# Side-chain substitutions in a nanobody against an actinomycete glyoxylase-like hydrolase

The starting design is a 118-residue nanobody that sits against a largely loop-built surface of its target, a glyoxylase-like metal-dependent hydrolase (beta-lactamase superfamily II) from Actinomycetes. All structures and binding effects described here are computed rather than measured, and may be mistaken.

Target sequence: MAVVDTAIWSGEPTFPVADAYAHVAEVAYWSGPIEQESALPHSAAARETIRLYGERLRSFEHHDEILPGVRALPATGHTPGHSAILLESAGERLLCVGDTFYDPLQVTNPGWATPWDLDHPASVATRRRILAWAADEQVLLHAYHLPFPGLGRVRRTATSFTWEPIR

Starting nanobody: QVQLQESGGGLVQAGGSLRLSCAASAADFSKYSMGWYRQAPGKERAAAAAATSRGITFAADSVKGRFTISRDNAKNTVYLQMNSLKPEDTAVYYCAAYDYEVPGEPYWGQGTQVTVSS

Folding the sequences together gives this model.
Amino acid sequence: MAVVDTAIWSGEPTFPVADAYAHVAEVAYWSGPIEQESALPHSAAARETIRLYGERLRSFEHHDEILPGVRALPATGHTPGHSAILLESAGERLLCVGDTFYDPLQVTNPGWATPWDLDHPASVATRRRILAWAADEQVLLHAYHLPFPGLGRVRRTATSFTWEPIR
Amino acid sequence: QVQLQESGGGLVQAGGSLRLSCAASAADFSKYSMGWYRQAPGKERAAAAAATSRGITFAADSVKGRFTISRDNAKNTVYLQMNSLKPEDTAVYYCAAYDYEVPGEPYWGQGTQVTVSS
Repeated sequence: MAVVDTAIWSGEPTFPVADAYAHVAEVAYWSGPIEQESALPHSAAARETIRLYGERLRSFEHHDEILPGVRALPATGHTPGHSAILLESAGERLLCVGDTFYDPLQVTNPGWATPWDLDHPASVATRRRILAWAADEQVLLHAYHLPFPGLGRVRRTATSFTWEPIR
Repeated sequence: QVQLQESGGGLVQAGGSLRLSCAASAADFSKYSMGWYRQAPGKERAAAAAATSRGITFAADSVKGRFTISRDNAKNTVYLQMNSLKPEDTAVYYCAAYDYEVPGEPYWGQGTQVTVSS
């Protein structure tokens, strides 16, 4: 949602020649009536982004390779089409987790639902799945909401997970 | 280093309320995310609520709508307002402080007992 505010500059697309990508369920959700109170403050910017990008707004489904080395993975719950983005190049991997968690406390307590997530049980299930996968695969994560630079790895503990930032 | 001291625990009847306080000795309290954990007899310590350094709050499903966390950075204090208390809320309540700039365990308080009678 914060990224939507930067996609438009002075009533025009910030990136006038680039394509924009969104999951089909995101486009459907933001194009329809918005009844969830937590989503209402963002609905105008989301709809304007959809309108201004027009045919340059390309939709994808989960597991699609959107661009070479860029794959959308399911991460629903915050919004219906929320996606994690796997970047892969030359044997290196980076998972961009978006709004899957907002604080390292949600890594150690993955059952803590974010109050404004649209589907709390789904967002908790997504968080648990992504943390388990990231720990097992030892994938570097970018977690936008965590303290700069937001890069780190997840490690299993006896009862949960821990966030290990890189410096 | 951070030292944490909980207070406000005690005995209360079901349906009652308590307010827990956690006073922190920290040079820069505002940088810490703060949590309330509880440990019921025979159970593992579990998170009840948290307030991040940016003021985002979380609550476990079992206490959502009944417990409210707040923080006062000017007083280096975090609070847990507990309403509509149930016997299953009986536990030792611990305050925790997280410094995410360094890896490691959070700082823990000594705990305060909350007992809810039926």

Numbering is sequential along each chain, without an antibody scheme. The binder's CDR2 and neighbouring framework cover the target's Trp112 and the loop around it, while CDR1 and CDR3 meet target Asp103 and the helical residues Pro104 and Leu105. Each variant is built on the best design so far and compared with it.

## 1. F58L

The F58L variant is predicted to perform worse than the starting design and is set aside. In the binder's CDR2, Phe58 lies against target Gln106, Trp112, Thr114 and Pro115. Leucine keeps the hydrophobic character with less surface, and no reliable pose emerges, suggesting that this particular design depends on the ring.

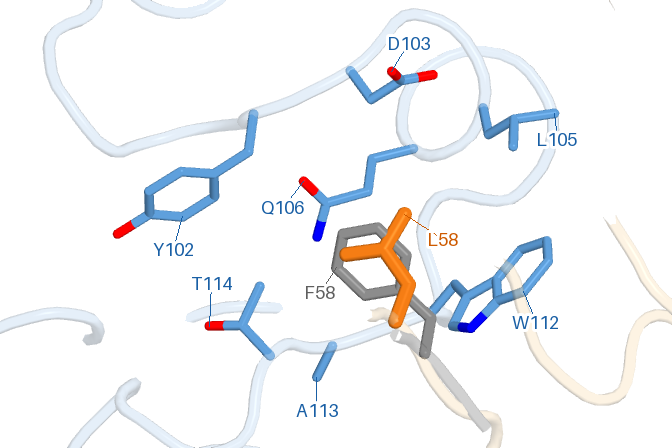
F58L near target Gln106, Trp112 and Thr114, with the old side chain in gray, the new one in orange and target residues in blue. Only one of the repeated predictions is pictured each time, with dashes for its possible hydrogen bonds; the description keeps to bonds found in a majority of the models.

## 2. F58S

For F58S, the computed result is weaker binding, and the substitution is dropped. Serine is small and polar, a poor replacement for a ring resting on target Trp112 and Pro115. The complex again cannot be modelled with confidence.

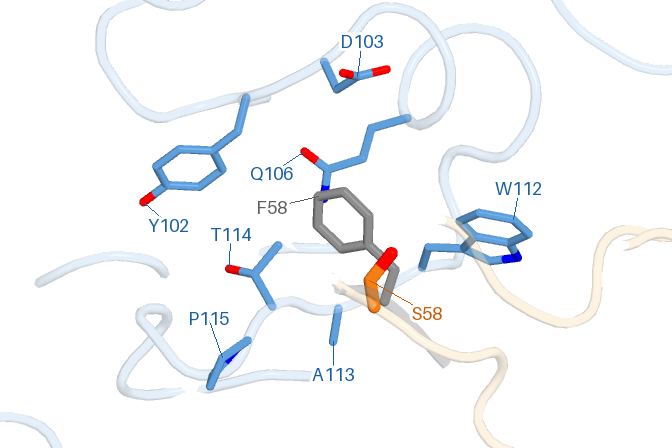
F58S with target Gln106, Trp112 and Pro115.

## 3. S33R, T57N and E101F

With S33R, T57N and E101F in place, predicted binding falls, and none is kept. Beforehand, Ser33 in CDR1 hydrogen-bonds to target Asp103 and touches Leu105, Thr57 in CDR2 grazes target Pro115, and the backbone of Glu101 in CDR3 bonds to target Arg167. The variant has no dependable pose, and the loss cannot be assigned to one substitution.

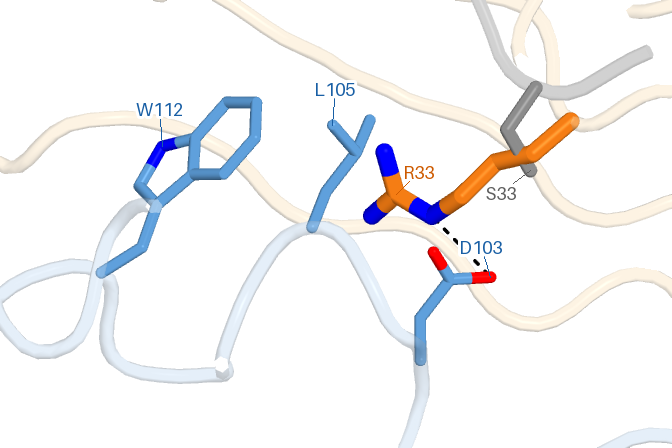
S33R with target Asp103, Leu105 and Trp112.

## 4. R54K

R54K leaves predicted binding essentially as it was and is not adopted. Arg54 in CDR2 hydrogen-bonds to the backbone of target Tyr102 and His145, whereas lysine reaches only His145. Some binder packing on target Asn109 and Thr114 also lapses. Either long, positive donor appears adequate here.

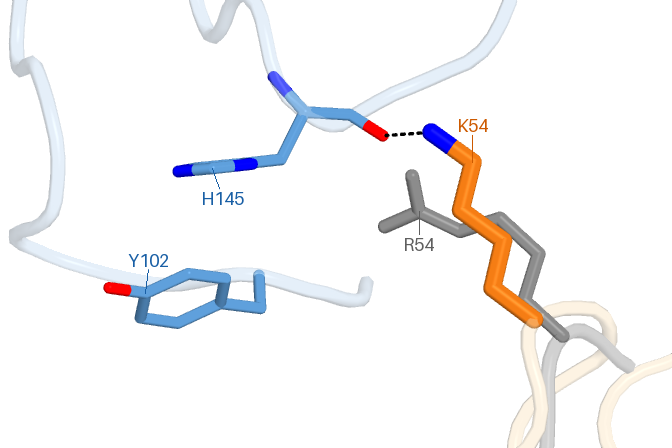
R54K with target Tyr102 and His145.

## 5. F58M, Y98R and Y100N

The variant combining F58M, Y98R and Y100N is expected to perform worse, so the starting design stands. It removes the binder's Phe58 ring together with CDR3's Tyr98, which rests on target Leu105, and Tyr100, which bonds to target Asp103 and packs against Pro104. No convincing pose remains. Lost aromatic packing is a plausible cause, though the individual effects are inseparable.

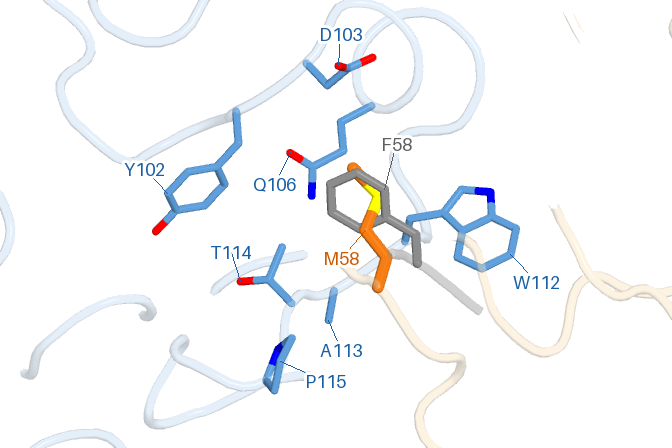
F58M with target Gln106, Trp112 and Pro115.

## 6. A59M, E101Y and G104E

The computation gives tighter binding for A59M, E101Y and G104E together, and this variant becomes the best design so far. Binder position 101 trades its backbone bond to target Arg167 for a tyrosine packed against Pro147, a favourable pairing of rings. Neither position 59 in CDR2 nor position 104 in CDR3 holds a steady contact before or after.

Elsewhere, binder Tyr100 gains a hydrogen bond to the backbone of target His145, binder Pro103 meets target Pro104, and Phe58 reaches target Asp103. Binder Ser33 releases target Asp103 and Leu105, and Tyr37 loses its packing on target Asn109. A better-seated CDR3 may explain the gain, but the credit belongs to the group.

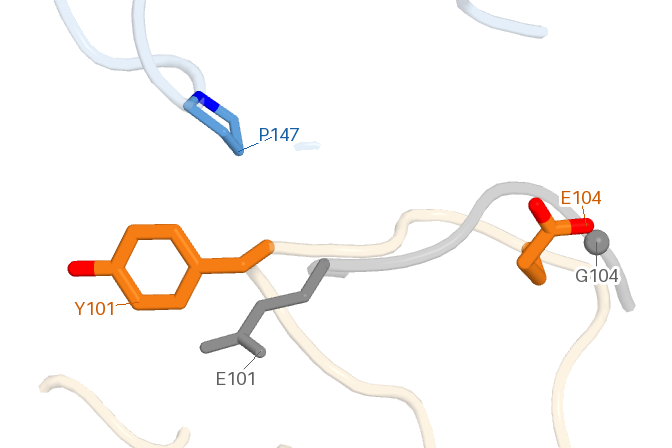
E101Y and G104E with target Pro147, the old binder laid onto the new pose.

## 7. Y100F

With Y100F, predicted binding falls sharply, and tyrosine is retained. Binder Tyr100 lies against target Pro104, Leu146 and Pro147 while bonding to the His145 backbone. Phenylalanine lacks only the hydroxyl, yet yields no reliable pose. That polar tip probably fixes the ring in place.

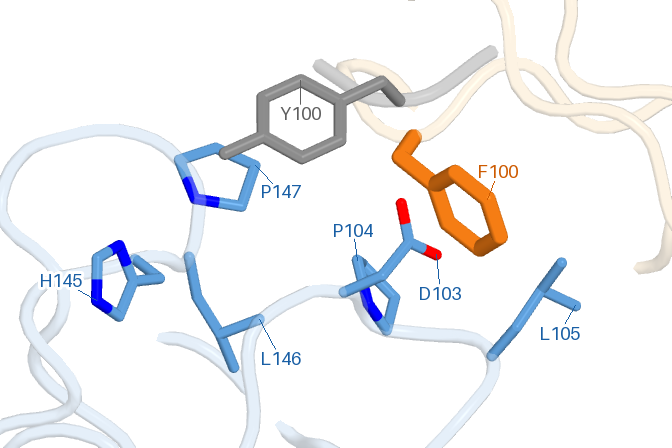
Y100F with target Pro104, His145, Leu146 and Pro147, the variant laid onto the earlier design's pose.

## 8. I56V, Y98F and Y101D

Together, I56V, Y98F and Y101D reduce predicted binding and are discarded. In the binder, Val56 preserves isoleucine's packing on target Pro115 and Trp116. Phe98 still touches target Leu105 but loses Tyr98's current hydrogen bond to Asp103 and contact with Pro104, while Asp101 leaves target Pro147 altogether.

Binder Ser33 and Tyr100 now bond to target Asp103, and Tyr100 lets go of His145. This partly reverses the arrangement of variant 6, which may account for the decline, although no substitution is isolated.

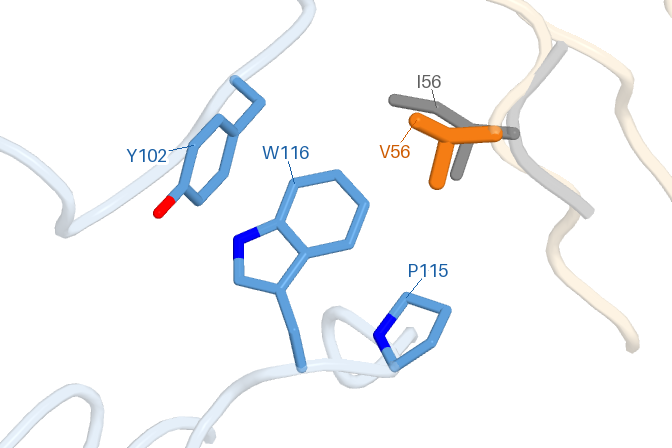
I56V with target Tyr102, Pro115 and Trp116.

## 9. Y98S

The Y98S variant is predicted to outperform the best design so far and replaces it. Binder Tyr98 bonds to target Asp103 and packs against Pro104 and Leu105, whereas serine only brushes Leu105. Meanwhile, binder Pro103 moves from target Pro104 to Pro165. The lost contacts do not explain the improvement; a smaller side chain may let CDR3 settle more comfortably.

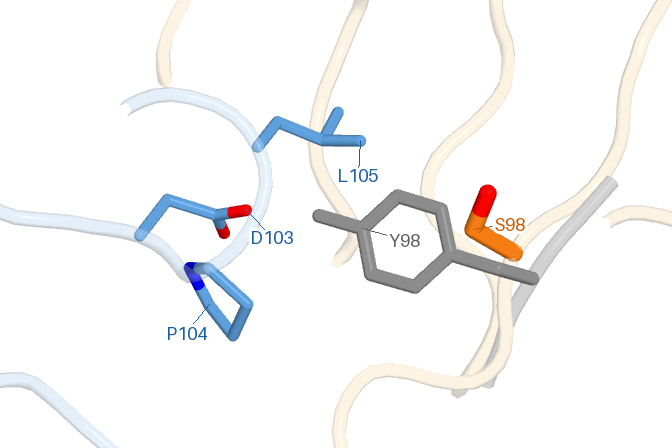
Y98S with target Asp103, Pro104 and Leu105.

## 10. R54E, T57G and Y101K

Much weaker binding is computed for R54E, T57G and Y101K, and all are rejected. In the binder, Glu54 cannot donate arginine's hydrogen bonds to the backbone of target Tyr102 and His145. Gly57 adds flexibility beside target Pro115, and Lys101 replaces the ring on target Pro147 with a charged chain. Any of these could contribute to the absence of a credible pose.

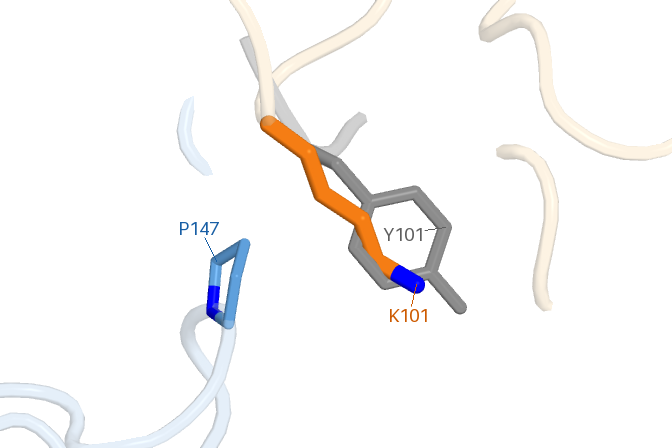
Y101K with target Pro147, the variant laid onto the earlier design's pose.

## 11. Y100R

With Y100R in place, modelled binding drops steeply, and Tyr100 stays. Arginine can donate hydrogen bonds, but its flexible, charged chain seems ill suited to target Pro104, Leu146 and Pro147, and no trustworthy pose results. Taken with Y100F, this suggests that the site needs both ring and hydroxyl.

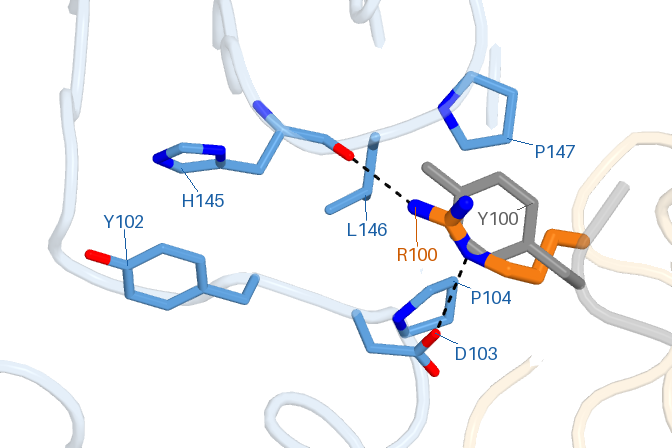
Y100R with target Pro104, His145, Leu146 and Pro147.

## 12. F58L

F58L now boosts predicted binding and is carried forward. Binder Phe58 spreads across target Asp103, Gln106, Trp112, Ala113 and Pro115; leucine keeps to Gln106 and Trp112. Binder Ser33 regains its bond to target Asp103, and framework Tyr37 bonds to target Asn109 and packs against Trp112.

The smaller hydrophobe may allow these neighbours a closer approach. Since the same substitution is unfavourable in variant 1, its value appears to depend on the changes accepted in between.

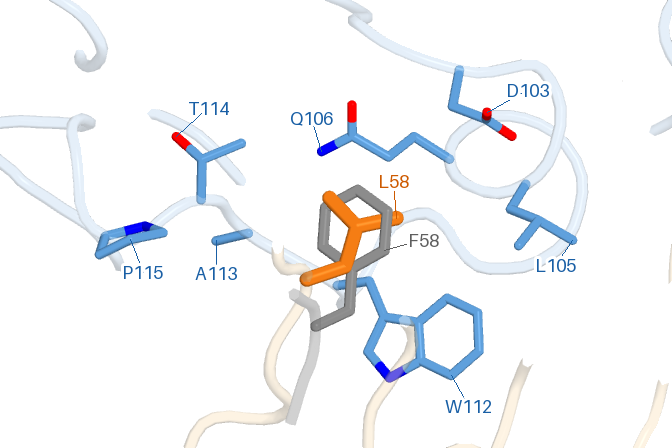
F58L with target Asp103, Gln106, Trp112 and Pro115.

## 13. G35R

The G35R variant is expected to perform far worse and is not retained. Gly35 in CDR1 makes only glancing contact with target Trp112. Arginine forms a salt bridge with target Asp103 and packs against Leu105, but the pose shifts. Binder Ala60 reaches target Trp112, while Tyr37 loses target Asn109 and Trp112, and Ser33 leaves target Leu105. The added bulk apparently costs more than the charge pair returns.

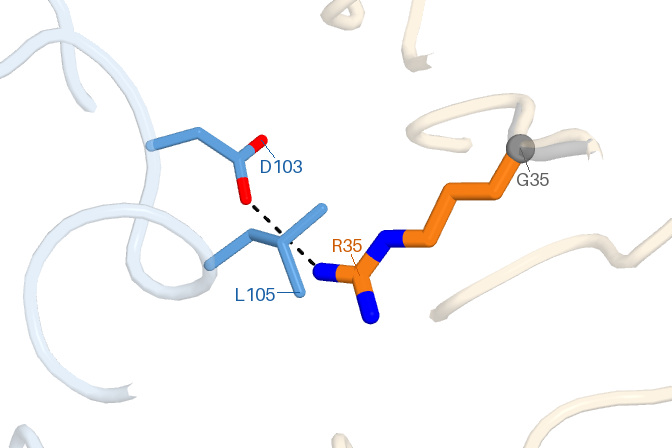
G35R with target Asp103 and Leu105, the old binder laid onto the new pose.

## 14. S33P

For S33P, the prediction is much weaker binding, and serine is kept. Proline maintains the contact with target Leu105 but cannot hydrogen-bond to Asp103, which pairs with binder Arg54 and Tyr100 instead. Tyr100 loses target His145 and Pro147, and the backbone of binder Ala48 releases target Trp112. Proline's rigid ring may disturb the fit well beyond its own position.

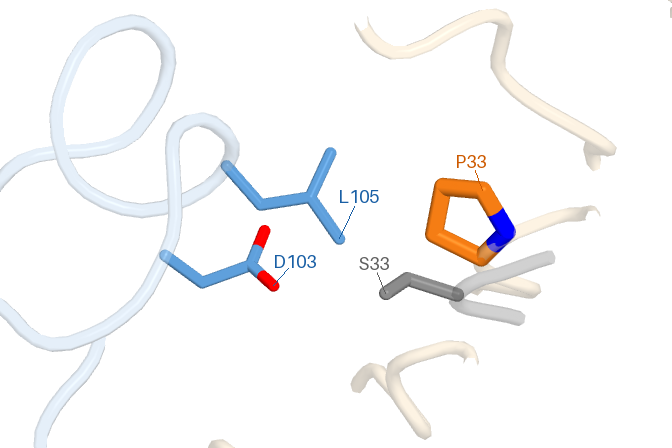
S33P with target Asp103 and Leu105.

## 15. S33L

With S33L, predicted binding falls heavily, and the substitution is discarded. Leucine might complement target Leu105, but it puts nonpolar bulk beside the charged Asp103 and removes serine's hydrogen bond. No reliable pose is found. Alongside the proline and arginine variants, this points to a site suited to a small polar residue.

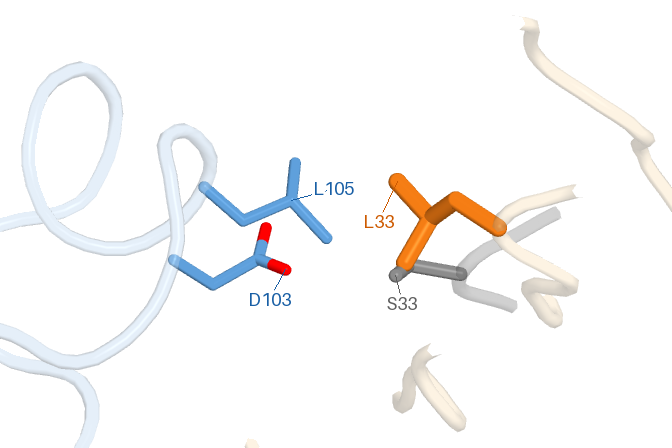
S33L with target Asp103 and Leu105.

## The final design and what the target favours

The best design overall is variant 12, which carries F58L, A59M, Y98S, E101Y and G104E. It is predicted to bind far better than the starting design, with moderate confidence in the modelled interface.

Final nanobody: QVQLQESGGGLVQAGGSLRLSCAASAADFSKYSMGWYRQAPGKERAAAAAATSRGITLMADSVKGRFTISRDNAKNTVYLQMNSLKPEDTAVYYCAASDYYVPEEPYWGQGTQVTVSS

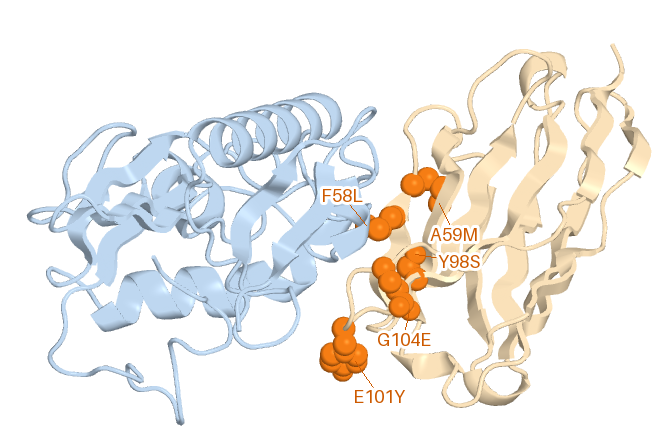
The whole final complex, with the target in pale blue, the binder in pale orange and side chains that differ from the start as orange spheres.

The predictions favour a binder anchored in two regions. In one, binder Tyr100 lies against target Pro104, Leu146 and Pro147 and bonds to the His145 backbone, apparently needing both ring and hydroxyl. Binder position 54 serves the same backbone with a positive donor, either arginine or lysine. Tyrosine at 101 adds packing on target Pro147, although its benefit is never isolated.

In the other, binder Tyr37, Ala47, Ala50 and Leu58 surround target Trp112, with backbone bonds from Ala48 to that tryptophan and from Met59 to target Ala113. Position 58 favours a hydrophobe whose best size depends on the rest of the design. Between these regions, near target Asp103 and Leu105, small residues are preferred: serine at binder positions 33 and 98, and glycine at 35.

The predictions argue against replacing Tyr100, putting proline or bulk at 33, or introducing arginine at 35, even for a salt bridge. They also disfavour serine at 58 and, less certainly, glutamate at 54.